The target is a chemokine interleukin-8-like domain-containing protein from Percomorphaceae.

Target sequence: MSLKILSIALLLLSSCCHSSARPGSKSPCCAVVTSVDMSPEVVGQTYSEQAARGPCVKAIIFNTEFGALCADPDARWVKDLTAKMMKV

Starting minibinder sequence: NKEEIEEVIIQATQIVVTGTQIATRIVEEAAKEGNPRARREAEEKALRIIKRAIDLALRIIRDALNQ

All structures and binding effects here are computed estimates, untested by experiment.

## Position 47

If we mutate binder leucine 47 to glutamine, should we expect an improvement? No, expect no meaningful change. Neither side chain keeps contact with the target from this spot on the second helix, so the starting design remains the incumbent, the best so far.

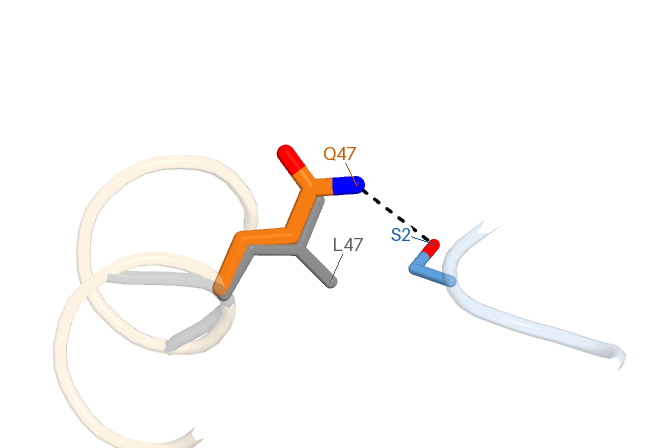
Leucine 47 to glutamine near target Ser2, with the old side chain gray, the new one orange and target residues blue. Each close-up shows one of several predicted models, with close polar atoms joined by dashes; the discussion ignores those that don't recur across predictions.

## Position 43

How would glutamate 43 to aspartate change the interaction? It likely wouldn't. Neither acid engages the target. The binder repositions and its Ile60 meets target Leu69, but without predicted benefit, so Glu43 stays.

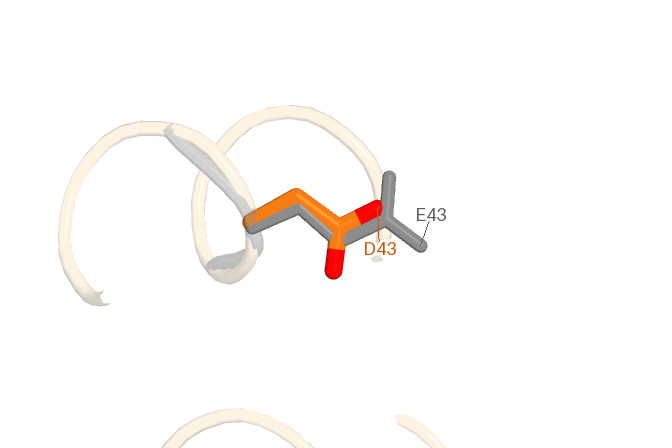
Glutamate 43 to aspartate, with no target residue close enough to draw.

## Position 17

Does valine 17 to alanine weaken or strengthen the binder's grip? Neither, the predicted grip is essentially unchanged. Val17, on the first helix, touches target Cys17. Alanine loses that contact as the binder resettles, suggesting that it contributes little. The incumbent stands.

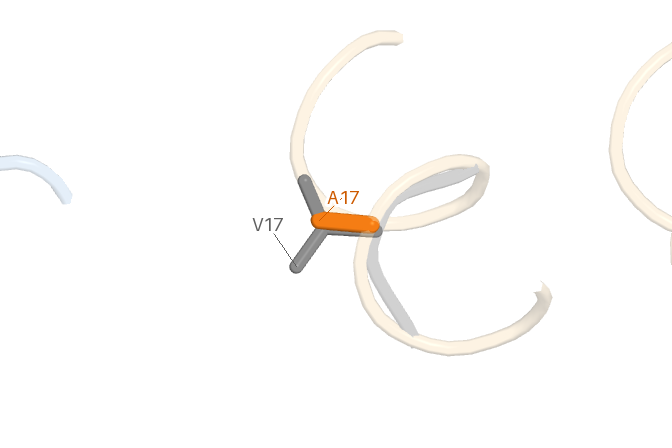
Valine 17 to alanine, with no target residue within drawing range.

## Position 56

With leucine 56 changed to lysine, does binding drop? Yes, it is predicted to drop sharply. Leu56, on the second helix, rests against target Met38 and Glu41, while the lysine design finds no reliable binding arrangement. Although Glu41 offers an opposite charge, burying lysine beside Met38 probably costs too much. Leu56 stays.

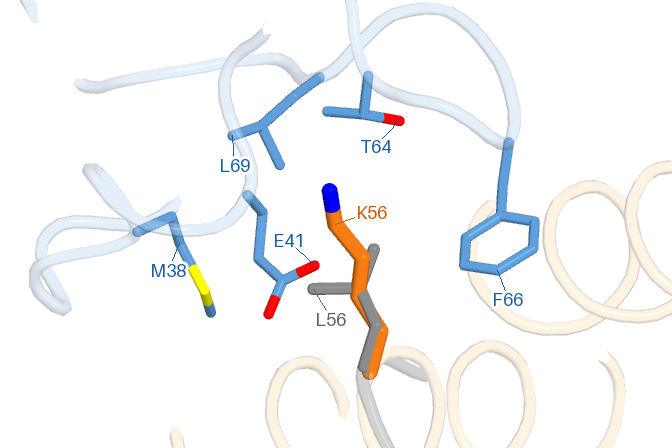
Leucine 56 to lysine, overlaid on the earlier pose beside target Met38, Glu41, Thr64, Phe66 and Leu69.

## Position 53

Does alanine 53 to tyrosine make this a weaker binder? Yes, far weaker in the prediction. The methyl group of Ala53 lies against target Phe66, and with tyrosine no convincing complex forms. There is probably no room for a second ring, so alanine remains.

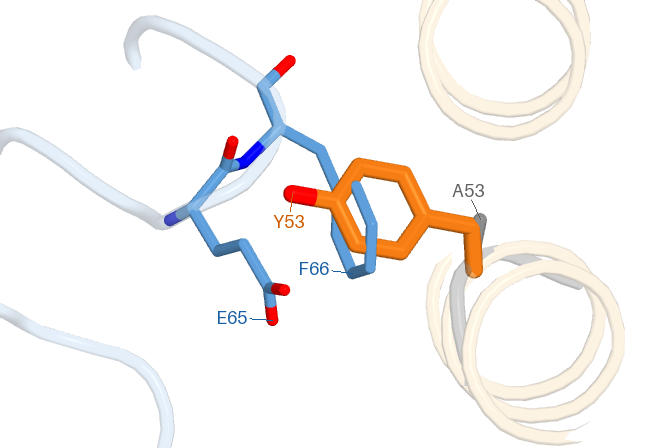
Alanine 53 to tyrosine, overlaid on the earlier pose beside target Glu65 and Phe66.

## Position 15

Is isoleucine 15 to arginine a mutation I'd regret ordering? Probably, as predicted binding gets much worse. Ile15 meets target Phe66 from the first helix, whereas the arginine design cannot be placed with confidence. A long, charged side chain seems a poor substitute for this hydrophobic contact. Ile15 stays.

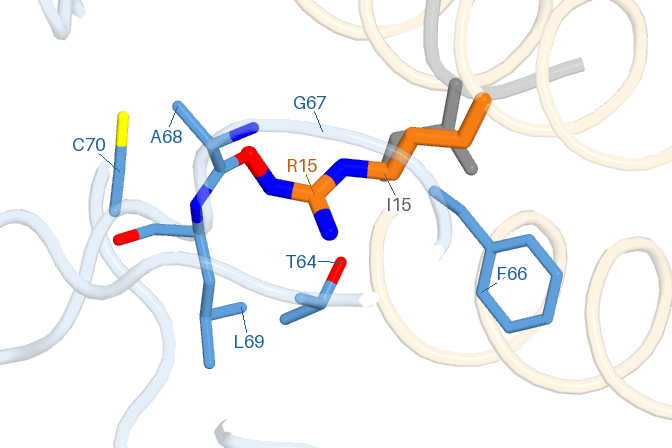
Isoleucine 15 to arginine near target Thr64, Phe66 and Leu69.

## Position 4

If we introduce glutamate 4 to lysine, should the binder improve? Yes, improvement is expected. Both residues lean on target Val32 from the start of the first helix, so the contacts don't explain the gain. Reversing the charge may suit a target that carries several acidic residues. This design becomes the incumbent.

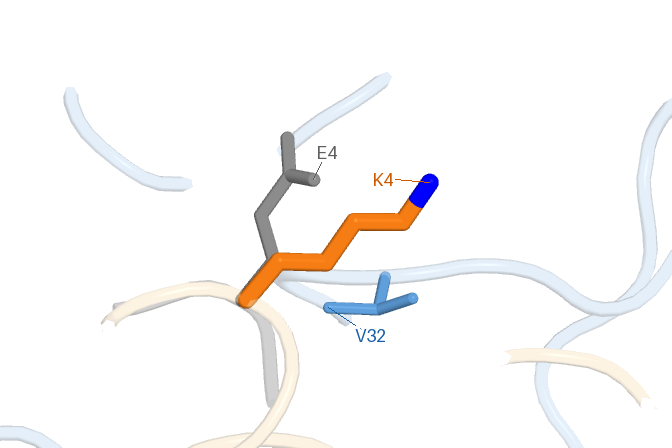
Glutamate 4 to lysine beside target Val32.

## Positions 49 and 56

How would isoleucine 49 to lysine, together with leucine 56 to methionine, change the interaction? They are predicted to strengthen it. Position 49 trades contact with target Phe66 for a salt bridge to Glu65. Flexible, uncharged Met56 retains target Met38 and Glu41 and also reaches Thr64 and Leu69.

As the binder adjusts, its Arg52 replaces its Arg59 as the salt-bridge partner of target Glu41. Neither mutation can be credited alone, and both are carried forward.

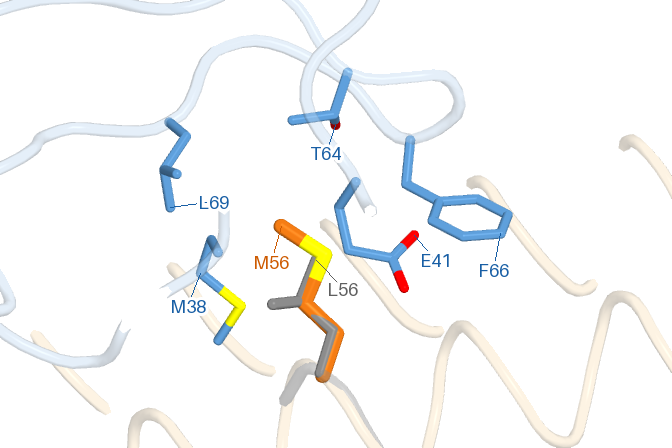
Leucine 56 to methionine among target Met38, Glu41, Thr64, Phe66 and Leu69.

## Positions 11 and 18

Do glutamine 11 to isoleucine and threonine 18 to isoleucine loosen or tighten the grip? Neither, according to the prediction. Gln11 grazes target Val32 and Cys70, and Ile11 only Val32. The binder moves, but Ile18 meets target Phe66 as threonine does. The added hydrophobicity finds no new partner, and neither mutation is kept.

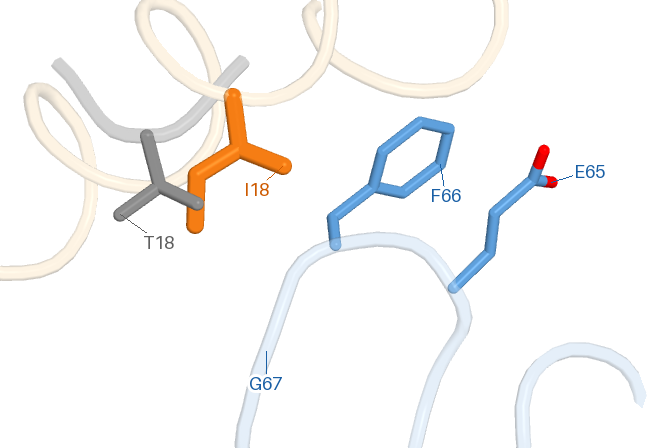
Threonine 18 to isoleucine near target Glu65, Phe66 and Gly67.

## Positions 53 and 59

Consider alanine 53 to isoleucine with arginine 59 to histidine: does binding drop? Yes, steeply in the model, which yields no dependable complex. In the incumbent, Ala53 touches target Phe66, while Arg59 lies along target Val36 and Met38 and hydrogen-bonds to the Asp37 backbone. Crowding at 53 would fit the tyrosine result, but the shorter histidine could also be responsible. Both are discarded.

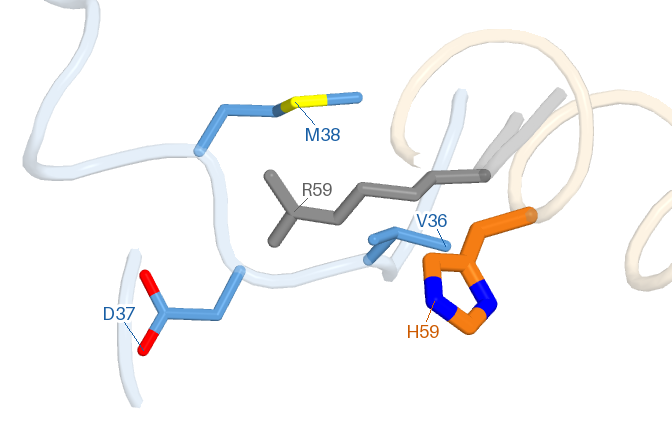
Arginine 59 to histidine near target Val36, Asp37 and Met38.

## Position 10

Does isoleucine 10 to valine weaken the binder? No, predicted binding is unchanged. The binder sits somewhat differently, but neither residue has a lasting target contact, so the lost methylene group appears unimportant. The incumbent stays.

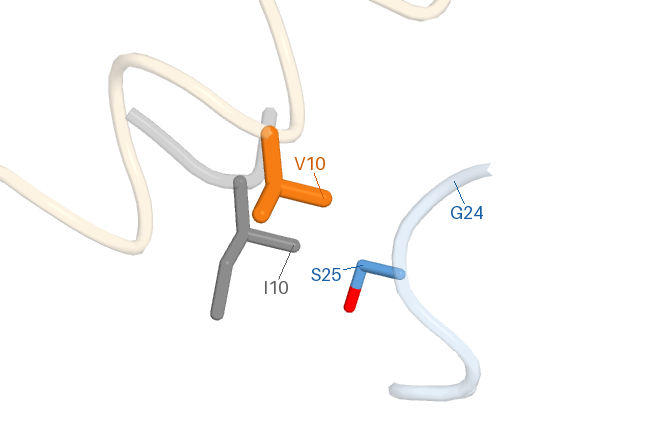
Isoleucine 10 to valine near target Gly24 and Ser25.

## Positions 10 and 14

Would I regret ordering isoleucine 10 to methionine plus glutamine 14 to arginine? Not really, since computed binding holds level. Neither original residue engages the target. Met10 does not either, and Arg14 only brushes target Lys26, an unpromising partner for another positive charge. Neither is adopted.

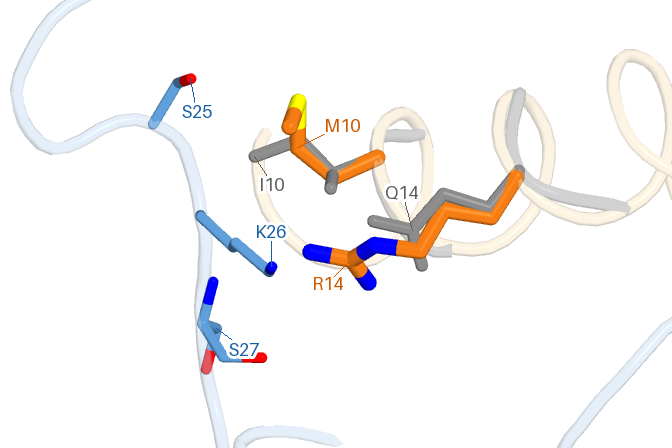
Glutamine 14 to arginine and isoleucine 10 to methionine near target Ser25, Lys26 and Ser27.

## Position 7

Should we expect glutamate 7 to phenylalanine to improve the binder? Yes, a gain is predicted. Glu7 touches target Ala31 and Val32, and the phenylalanine ring extends this to Ser27 and Cys30. A broad nonpolar face plausibly covers this loop better than a carboxylate does.

In the adjusted complex, binder Lys49 also reaches target Phe66, and binder Gln67 hydrogen-bonds to the target's Val33 backbone. Phe7 joins the incumbent.

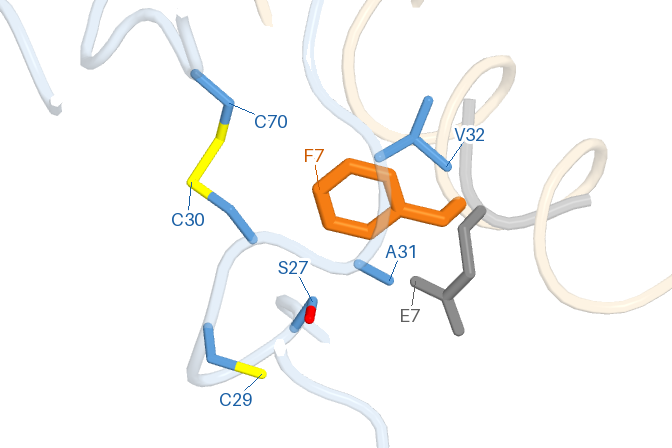
Glutamate 7 to phenylalanine beside target Ser27, Cys30, Ala31 and Val32.

## Position 19

What would glycine 19 to aspartate do to the interaction? It is predicted to weaken it greatly. Gly19 only skims target Phe66, while aspartate brings a negative charge close to target Glu41. Repulsion and added bulk may explain why the binder is displaced. Despite some new contacts, its Phe7 loses target Cys30 and Ala31, and its Ile22 loses Phe66. Glycine stays.

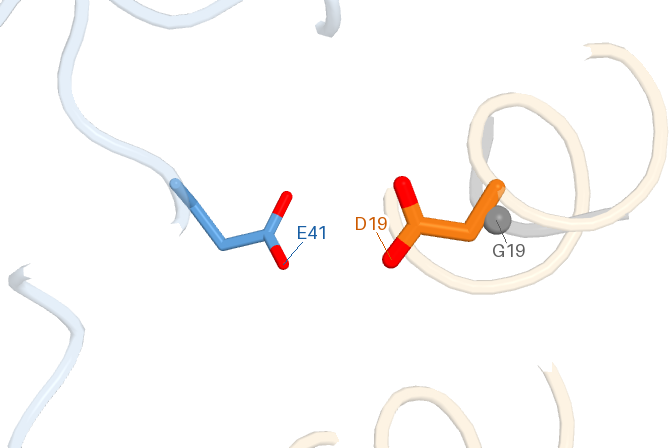
Glycine 19 to aspartate near target Glu41.

## Position 4 again

Does lysine 4 to tryptophan weaken or strengthen the grip? It weakens the modelled grip severely. Tryptophan gives up lysine's contact with target Val32, and binder Lys49 slips off target Phe66. Both glutamate and lysine reach Val32, so a slender, flexible chain may fit here better than a rigid ring. Lys4 remains.

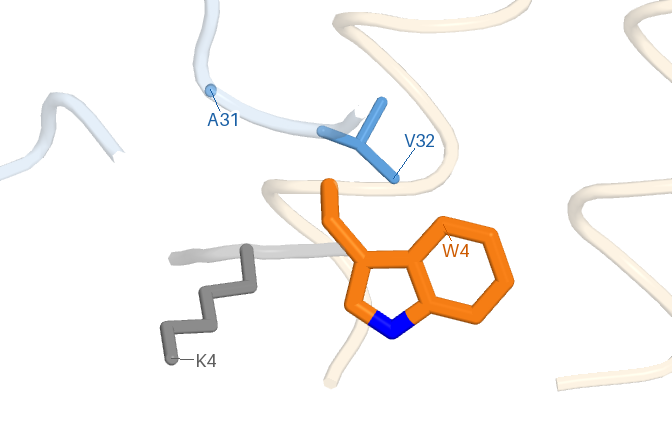
Lysine 4 to tryptophan near target Ala31 and Val32.

## Positions 7 and 59

Take phenylalanine 7 to glutamate with arginine 59 to leucine: does binding fall? Yes, a decline is predicted. Glu7 gives up target Ser27 and Cys30. Leu59 retains target Val36 and Met38, but its side chain cannot hydrogen-bond to the Asp37 backbone. The binder also shifts, losing the bond from its Gln67 to target Val33.

Undoing the helpful Phe7 probably contributes, leaving leucine's share uncertain. The incumbent stands.

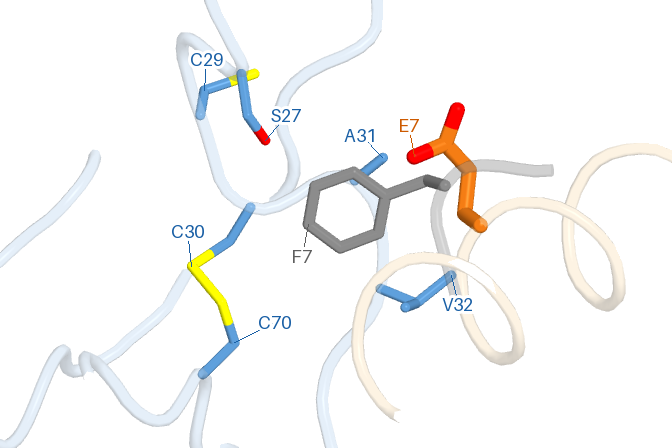
Phenylalanine 7 to glutamate beside target Ser27, Cys30, Ala31 and Val32.

## Position 49

Does lysine 49 to methionine make a weaker binder? No, expected binding is about the same. Methionine keeps the contact with target Phe66 but forfeits the salt bridge to Glu65. That bridge therefore seems dispensable, perhaps because binder Arg52 also pairs with Glu65. Lys49 is retained.

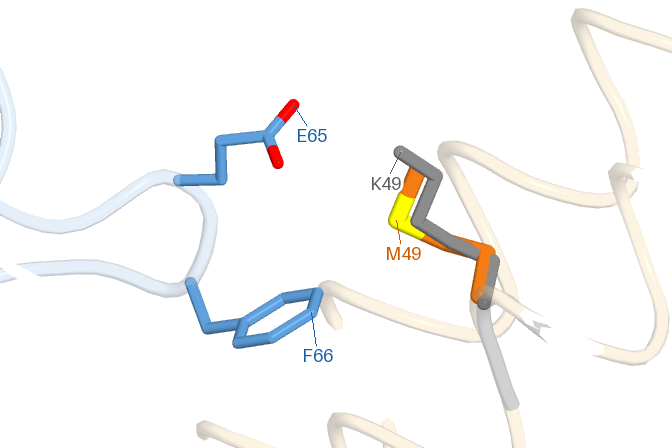
Lysine 49 to methionine beside target Glu65 and Phe66.

## Position 50

Is isoleucine 50 to leucine a regrettable order? Not really, as predicted binding hardly differs. Ile50 has no persistent target partner, and leucine only glances off target Leu10, while binder Lys49 loses touch with target Phe66. The incumbent is unchanged.

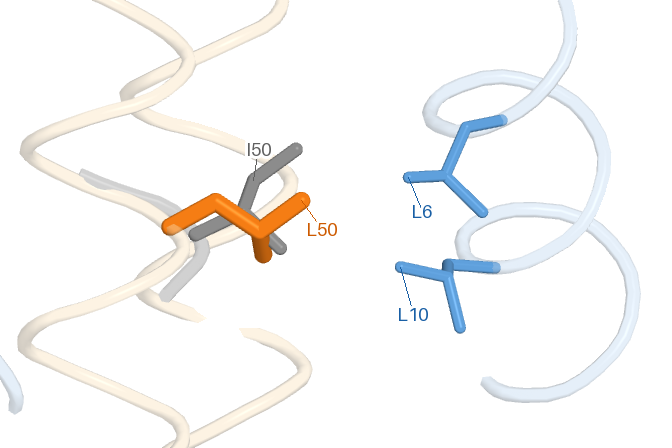
Isoleucine 50 to leucine near target Leu6 and Leu10.

## What the target wants

The best design overall combines glutamate 4 to lysine, glutamate 7 to phenylalanine, isoleucine 49 to lysine and leucine 56 to methionine. It is predicted to bind far better than the start, with a confidently modelled interface.

Final sequence: NKEKIEFVIIQATQIVVTGTQIATRIVEEAAKEGNPRARREAEEKALRKIKRAIDMALRIIRDALNQ

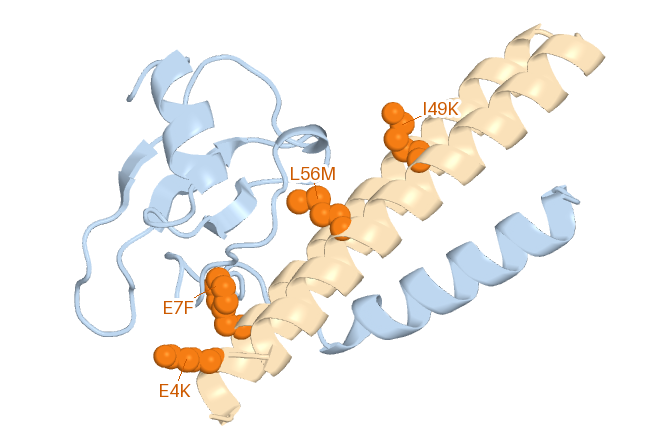
The final complex, with the target pale blue, the binder pale orange and the mutated side chains as orange spheres.

The predictions favor a close, largely nonpolar fit around target Phe66, formed by binder Ile15, Thr18, Ile22 and Ala53 and the long chains of Lys49 and Arg52. They favor a flexible hydrophobic residue at binder position 56, against target Met38 and Leu69. On the target loop around Val32, they favor the binder's aromatic Phe7 and slender Lys4, alongside its Val8.

Polar contacts complete the modelled interface. Binder Arg52 pairs with target Glu41 and Glu65, while binder Arg59, Asp63 and Gln67 hydrogen-bond along the target loop from Val33 to Asp37, although their individual value is unresolved.

On the binder, the predictions argue against positive charge at 15 or 56, an acid at 19, and bulky rings at 4 or 53. The mutations tried at 10, 11, 14, 17, 18, 43, 47 and 50 make little predicted difference.